A tyrosine on a β-strand, next to a helix bearing both greasy and acidic side chains, was the most distinctive residue of this site on 6,7-dimethyl-8-ribityllumazine synthase from Bartonella bacilliformis. The binder was a nanobody, and both chains were numbered sequentially rather than by an antibody scheme. Nothing was measured: all structures and effects on binding were computed.

Target sequence: MTQKLHINPHLLIVEARFYNEISDELLAGAVSVLQKSGVSYDIITVPGALEIPAAIAFAEKDKTVFYDGYVALGCVIRGETYHFEIVADNSCRALMDLTVHQQLAIGNGILTVENEKQAWARAKQGEKNKGDFAAEAALCMIALKKRFGDNR

Starting nanobody: EVQLVESGGGLVQAGGSLRLFCAASGFTFSSADMAWLRQAPGKRREWVAMIFRRGKAVYADSVKDRFTISRDNAKNTVSLQMNSLKPEDTAIYFCAAREETDGIRRRPYDHWGQGTQVTVSS

Folding the sequences together gives this model.
């Protein structure tokens, strides 16, 4: 029996909601893109940006679910300590490791900004925000991966 | 038993307005994202609008600025105010719900209504 080819991607959105209102805008942007594209998705929330790469890794190991790609959403605003650099650098590096070493299609929508004004500028950019762009990037990388590797 | 029951459909002239309602039961409404979709004869079902559990709303480009989705968690209802209606808005309108989950693979929506007909005449 020939198994039907799945032509519609399934994505996982992983969000860190430290700044709830900014997260609402980022998520709305990402979901708008996925809904307009007719793709299916799940959404999970993690405590912070440092947990996003691990959640993606856990989802990849889950044999009961297959995700074609991922959208990472979060917001890291610089504080008075070096904690900002640790969170921003390590979360970004870990996502890059997943993309390169496990060939995962990940759209990165984690804002790393100096202050709340900058965060809002990226979350409310006219008709599209960083959540929109992250979802578009994920879809683009899913398509690119398929183009080069054929998803047999 | 989960139920989504649409109402408020009907016949209206172009330029007119209608308000659709969806009454929900059998699940935790306040933890669900709610959506409206529509299907015109001979066409595929298309997404119209979504309102997230925290109240943020998003719209398809074709209805933006004309339609307003809203929710009332006390009454477990979602509504769609449709203004400046056009003949191309003619369709069966479906209410759909997506419940909060633990990240396990899902269909696009967990629950669907039976739909309500909207007909816009010129």

## Round 1: CDR2 and CDR3

K56R+V58Y+R106L gave a poorer predicted binder than the starting nanobody. Neither molecule could be placed reliably on the target, so no contact could explain the difference. The starting sequence remained the working design.

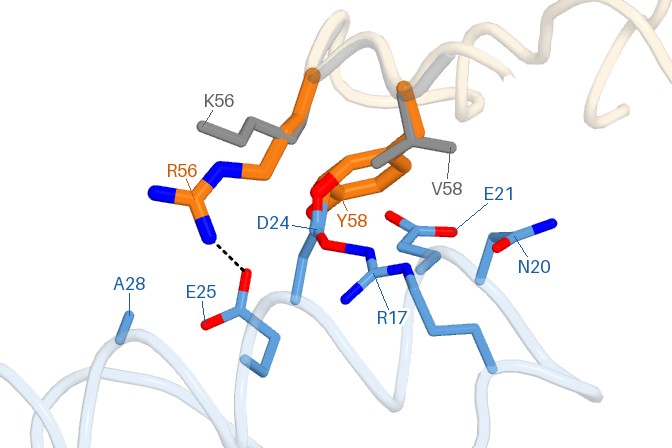
V58Y and K56R near target Arg17, Asp24, Glu25 and Ala28, with the old binder laid onto the new pose, old side chains gray, new ones orange and target residues blue. Only one of the repeated predictions is pictured each time, with dashes for its possible hydrogen bonds; the discussion ignores those that don't recur across predictions.

## Round 2: CDR1 and CDR3

D33F+T101R+R105L was expected to reduce affinity. It traded charged side chains for hydrophobic ones in CDR1 and CDR3 and added an arginine elsewhere in CDR3. The binding mode remained uncertain, and the changes were dropped.

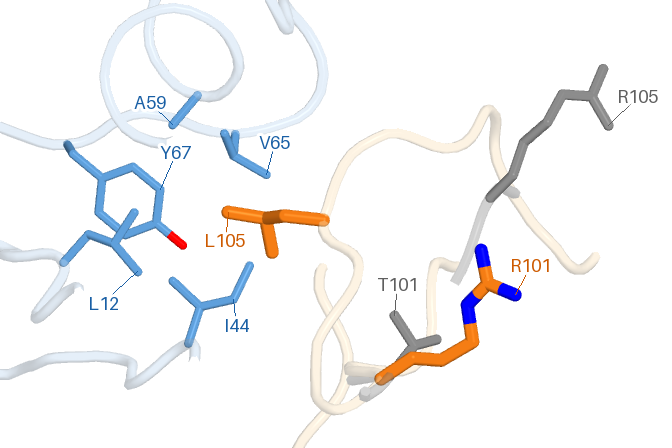
R105L and T101R with target Ile44, Val65 and Tyr67, the old binder superposed on the new pose.

## Round 3: Along CDR3

R98S+T101R+R105Y produced a far better predicted binder, which became the working design. A defined pose emerged, in which the backbone of binder Tyr105 formed a hydrogen bond with the backbone of target Ile43, as neighbouring β-strands do.

Binder Ser98 and Arg101 made no lasting contact with the target. The changes may have helped CDR3 adopt a shape suited to the target strand, but none could be credited alone.

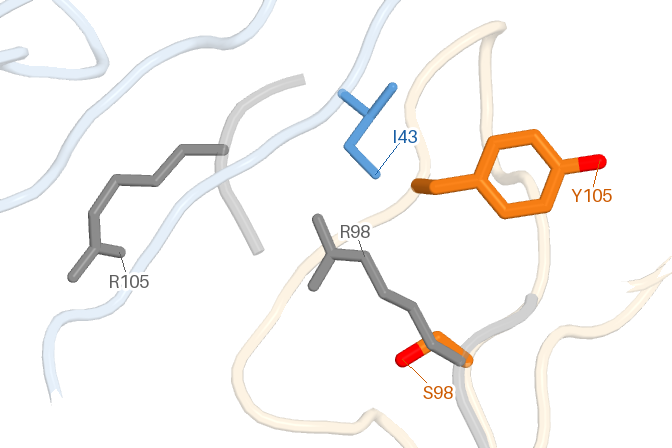
R105Y and R98S with target Ile43, the old binder superposed on the new pose.

## Round 4: Positions 105 and 107

Y105L+R107F was expected to enhance affinity and was carried forward. Binder Leu105 kept the backbone bond to target Ile43, which evidently needed no aromatic ring. Binder Arg107 had rested against target Tyr41 and bonded to its backbone. Phe107 did both and also reached the target's Ile43.

A phenyl ring suits a patch of tyrosine and isoleucine because it covers nonpolar surface without burying a charge. This plausibly explained the gain, although Leu105 may have contributed.

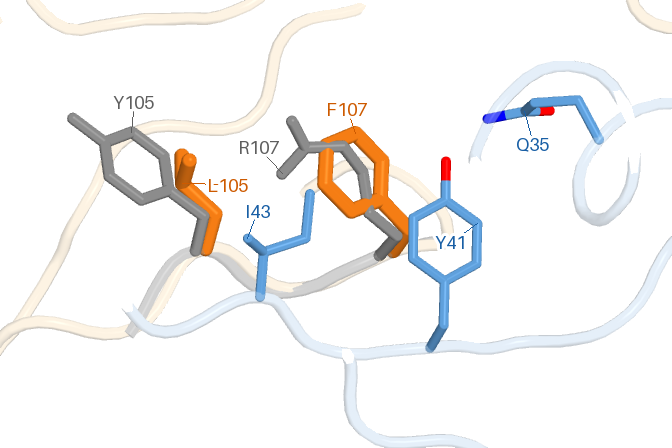
R107F and Y105L beside target Gln35, Tyr41 and Ile43.

## Round 5: Positions 50, 58 and 105

M50Y+V58L+L105M made a poorer predicted binder and was discarded. Binder Tyr50 lay against target Val31 and Gln35, as methionine had. Leu58 added target Val31 to the valine's contacts with Ala28 and Ser32, and binder Met105 preserved the backbone bond.

These contacts did not explain the decline. Elsewhere, binder Arg44 approached target Lys4, a possible source of repulsion.

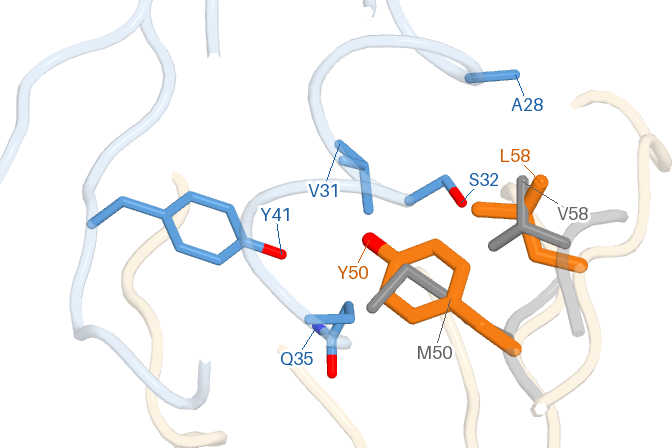
M50Y and V58L with target Ala28, Val31, Ser32 and Gln35.

## Round 6: Positions 54, 58 and 107

Affinity was expected to fall with R54K+V58I+F107R, so the working design stood. Binder Arg107 formed a salt bridge with target Asp42, but gave up the phenylalanine's backbone bond to Tyr41 and its packing against Tyr41 and Ile43. Binder Ile104 also lost its hold on target Asp42 and Ile44.

In CDR2, Lys54 lacked the arginine's salt bridge to target Asp24, and Ile58 touched target Val31 instead of Ala28. A loosened fit along the strand was a likely cause, though not an isolated one.

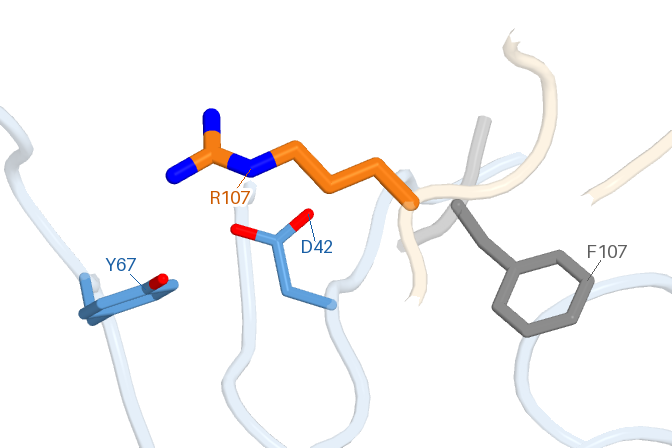
F107R with target Asp42 and Tyr67, the old binder superposed on the new pose.

## Round 7: Positions 103, 107 and 109

G103K+F107W+Y109H yielded a poorer predicted binder and was set aside. Binder Lys103, like the glycine, only grazed the strand. Trp107 kept the backbone bond to target Tyr41 but leaned on Gln35 instead of Ile43. His109 lost the hydrogen bond that the binder's tyrosine had made to target Gln35, perhaps because histidine is shorter.

Binder Met50 also lost contact with target Val31 and Gln35. Any of these losses could have mattered.

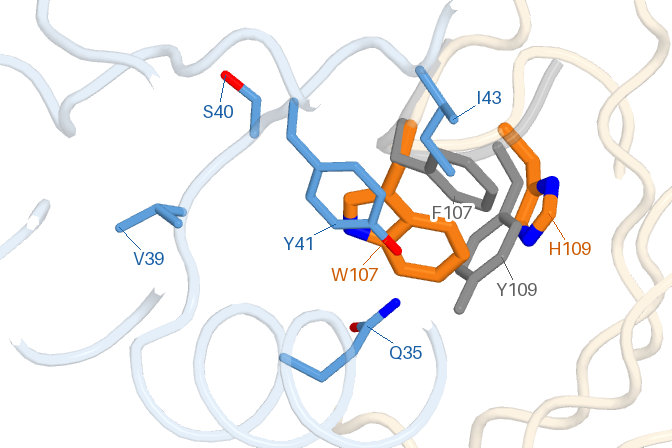
F107W and Y109H near target Gln35, Tyr41 and Ile43.

## Round 8: Positions 58, 105 and 107

V58F+L105I+F107R was expected to reduce affinity slightly and was not kept. Binder Arg107 again paired with target Asp42, and Ile105 settled against target Asp42 and Ile44, but both positions lost their backbone bonds to the strand. Binder Phe58 added contact with target Val31. The new side-chain contacts may have partly offset the lost strand pairing.

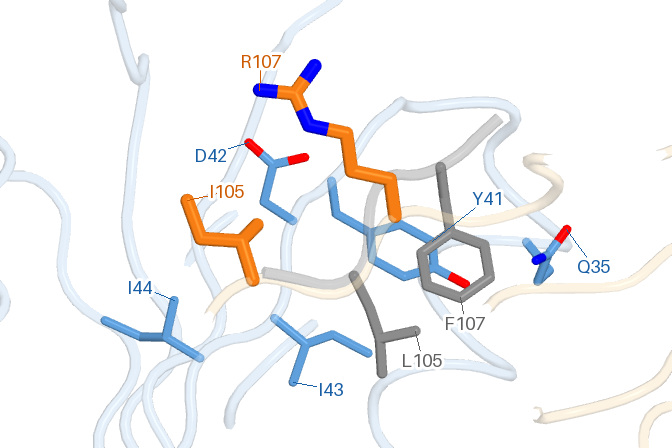
F107R and L105I along target Tyr41, Asp42, Ile43 and Ile44.

## Round 9: Positions 52, 54 and 105

F52L+R54K+L105I left predicted affinity about the same, and the working design was retained. Binder Leu52 still met target Leu27 and Ala28 but no longer reached Val31. Lys54 touched target Asp24 without a salt bridge, suggesting that the bridge was dispensable.

With Phe107 present, binder Ile105 kept the backbone bond to target Ile43. Isoleucine alone was therefore unlikely to have broken it in round 8.

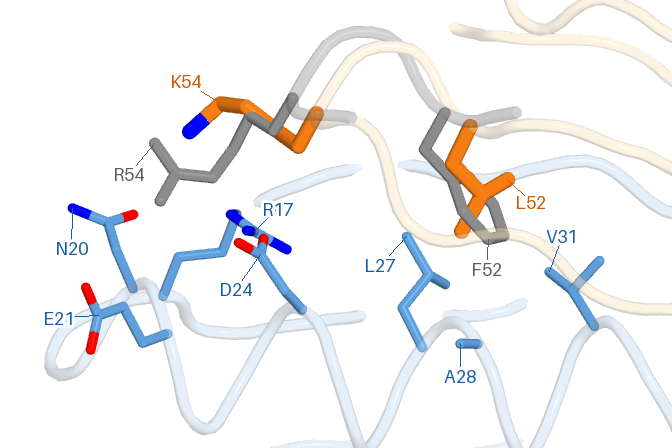
R54K and F52L with target Arg17, Asp24, Leu27, Ala28 and Val31.

## Round 10: Positions 31, 33 and 100

S31T+D33F+E100L gave a slightly better predicted binder and became the working design. Binder Asp33 had made no stable contact, whereas Phe33 rested on target Leu27, a natural partner for a nonpolar ring. Binder Lys56 also gained contact with target Asp24.

Positions 31 and 100 had no steady partner before or after. Phe33 was thus the most visible candidate for the gain, although it had not rescued the unsettled binder of round 2.

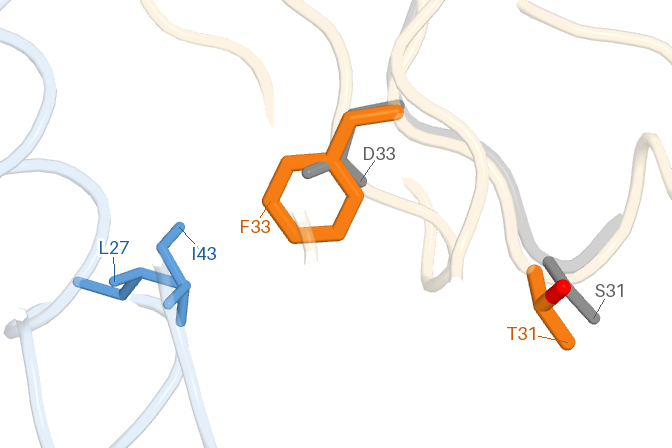
D33F and S31T with target Leu27 and Ile43.

## Round 11: Positions 52, 106 and 107

F52W+R106Y+F107M was expected to reduce affinity sharply and was rejected. Binder Trp52 gained a hydrogen bond to target Asp24 but lost Val31, while Tyr106 pressed on target Asp42, which the arginine had only brushed. Met107 kept the backbone bond to target Tyr41 and added a bond to Asp42, but no longer covered Ile43.

Replacing both phenylalanines may have spoiled the nonpolar fit, but the contacts did not account for so large a loss.

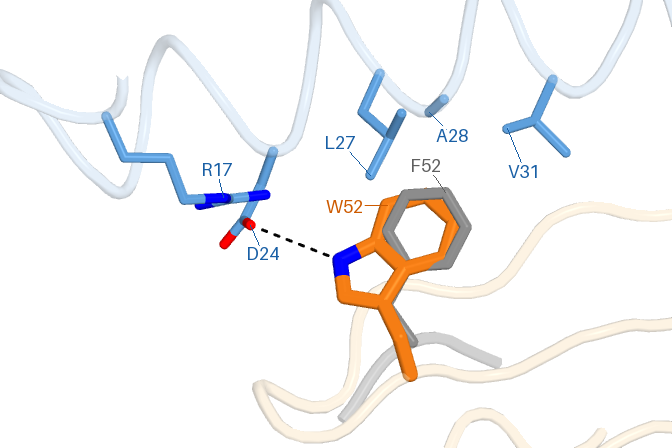
F52W among target Asp24, Leu27, Ala28 and Val31.

## Round 12: Positions 58 and 104

Predicted binding was essentially unchanged by V58M+I104V, which was not adopted. Binder Met58 extended beyond target Ala28 to Val31 and Ser32, while its neighbours Met50, Phe52 and Lys56 each lost some contact with the helix. Packing seemed merely to have been redistributed. The smaller Val104 still lay against target Asp42 and Ile44.

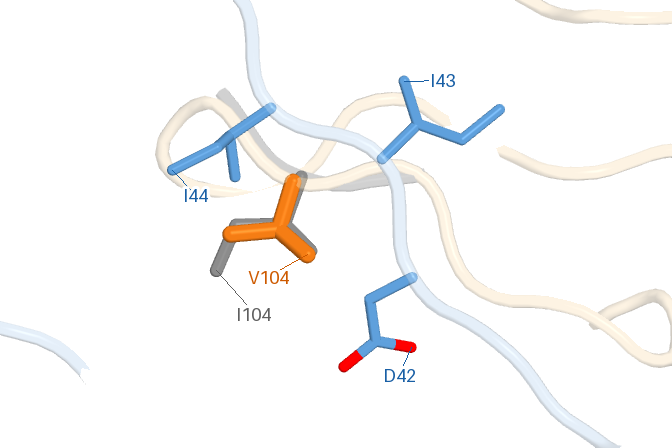
I104V beside target Asp42, Ile43 and Ile44.

## Round 13: Positions 54 and 105

R54V+L105I made a comparable predicted binder, and the working design stayed. Binder Val54 gave up the salt bridge with target Asp24 but also removed a positive charge from beside target Arg17, effects that may have cancelled. Binder Arg53 picked up a similar mixture, pairing with target Glu15 while approaching Arg17. Ile105 maintained the backbone bond to target Ile43.

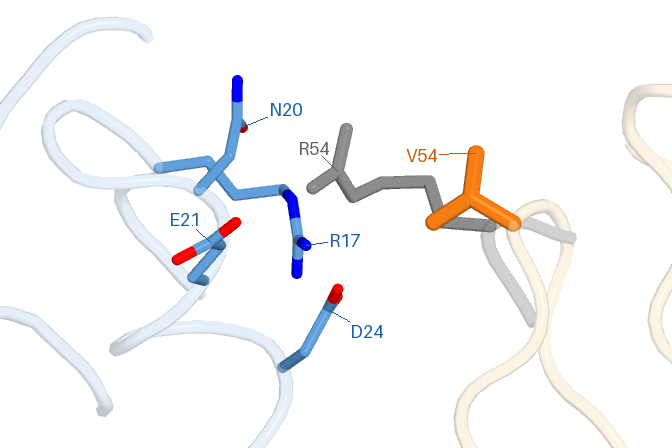
R54V near target Arg17, Asn20, Glu21 and Asp24.

## Round 14: Positions 102 and 105

D102G+L105T was expected to have little effect on affinity and was left out. Binder position 102 engaged the target with neither residue, and Thr105 bonded to the backbone of target Ile43 just as leucine had. A new salt bridge between binder Arg106 and target Asp42 brought no evident net benefit.

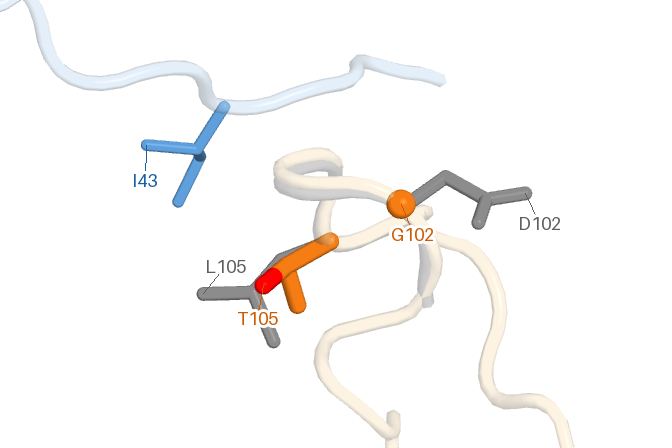
L105T and D102G with target Ile43.

## The resulting design

The best design was that of round 10, a far better predicted binder than the start, with a confidently modelled interface. Relative to the starting nanobody, it carried S31T+D33F+R98S+E100L+T101R+R105L+R107F.

Final sequence: EVQLVESGGGLVQAGGSLRLFCAASGFTFSTAFMAWLRQAPGKRREWVAMIFRRGKAVYADSVKDRFTISRDNAKNTVSLQMNSLKPEDTAIYFCAASELRDGILRFPYDHWGQGTQVTVSS

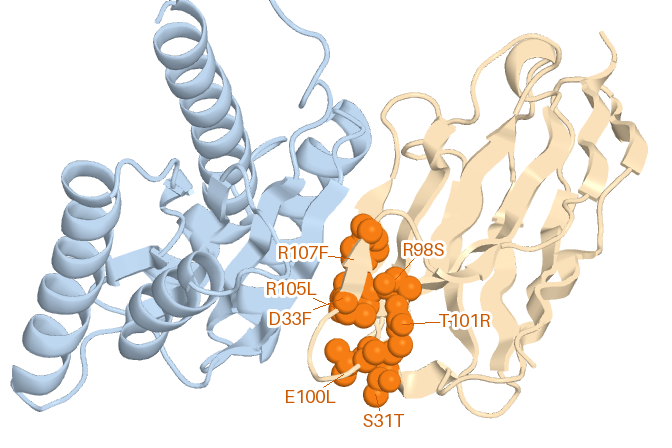
The final complex, with the target pale blue, the binder pale orange and side chains that differ from the start as orange spheres.

## What the predictions favored

The predictions favored a CDR3 that paired with the target strand, with backbone bonds from binder positions 105 and 107 to target Ile43 and Tyr41. Position 105 accepted leucine, isoleucine or threonine. The best designs had phenylalanine at 107, covering target Tyr41 and Ile43, together with a branched aliphatic residue at 104 and Tyr109 bonded to target Gln35.

On the helix, binder Phe33, Met50, Phe52 and Val58 supplied nonpolar cover for target Leu27, Ala28 and Val31. Binder Lys56 and Asp61 formed salt bridges with target Glu25 and Lys36, although their value was not tested separately. Position 54 did not appear to need a charge.

The predictions disfavored every combination that replaced Phe107, including those that traded its backbone bond for a salt bridge to target Asp42. Larger aromatics at binder positions 50 and 52 also appeared only in poorer predicted binders, always alongside other changes, and no design with extra bulk at 58 was expected to enhance affinity.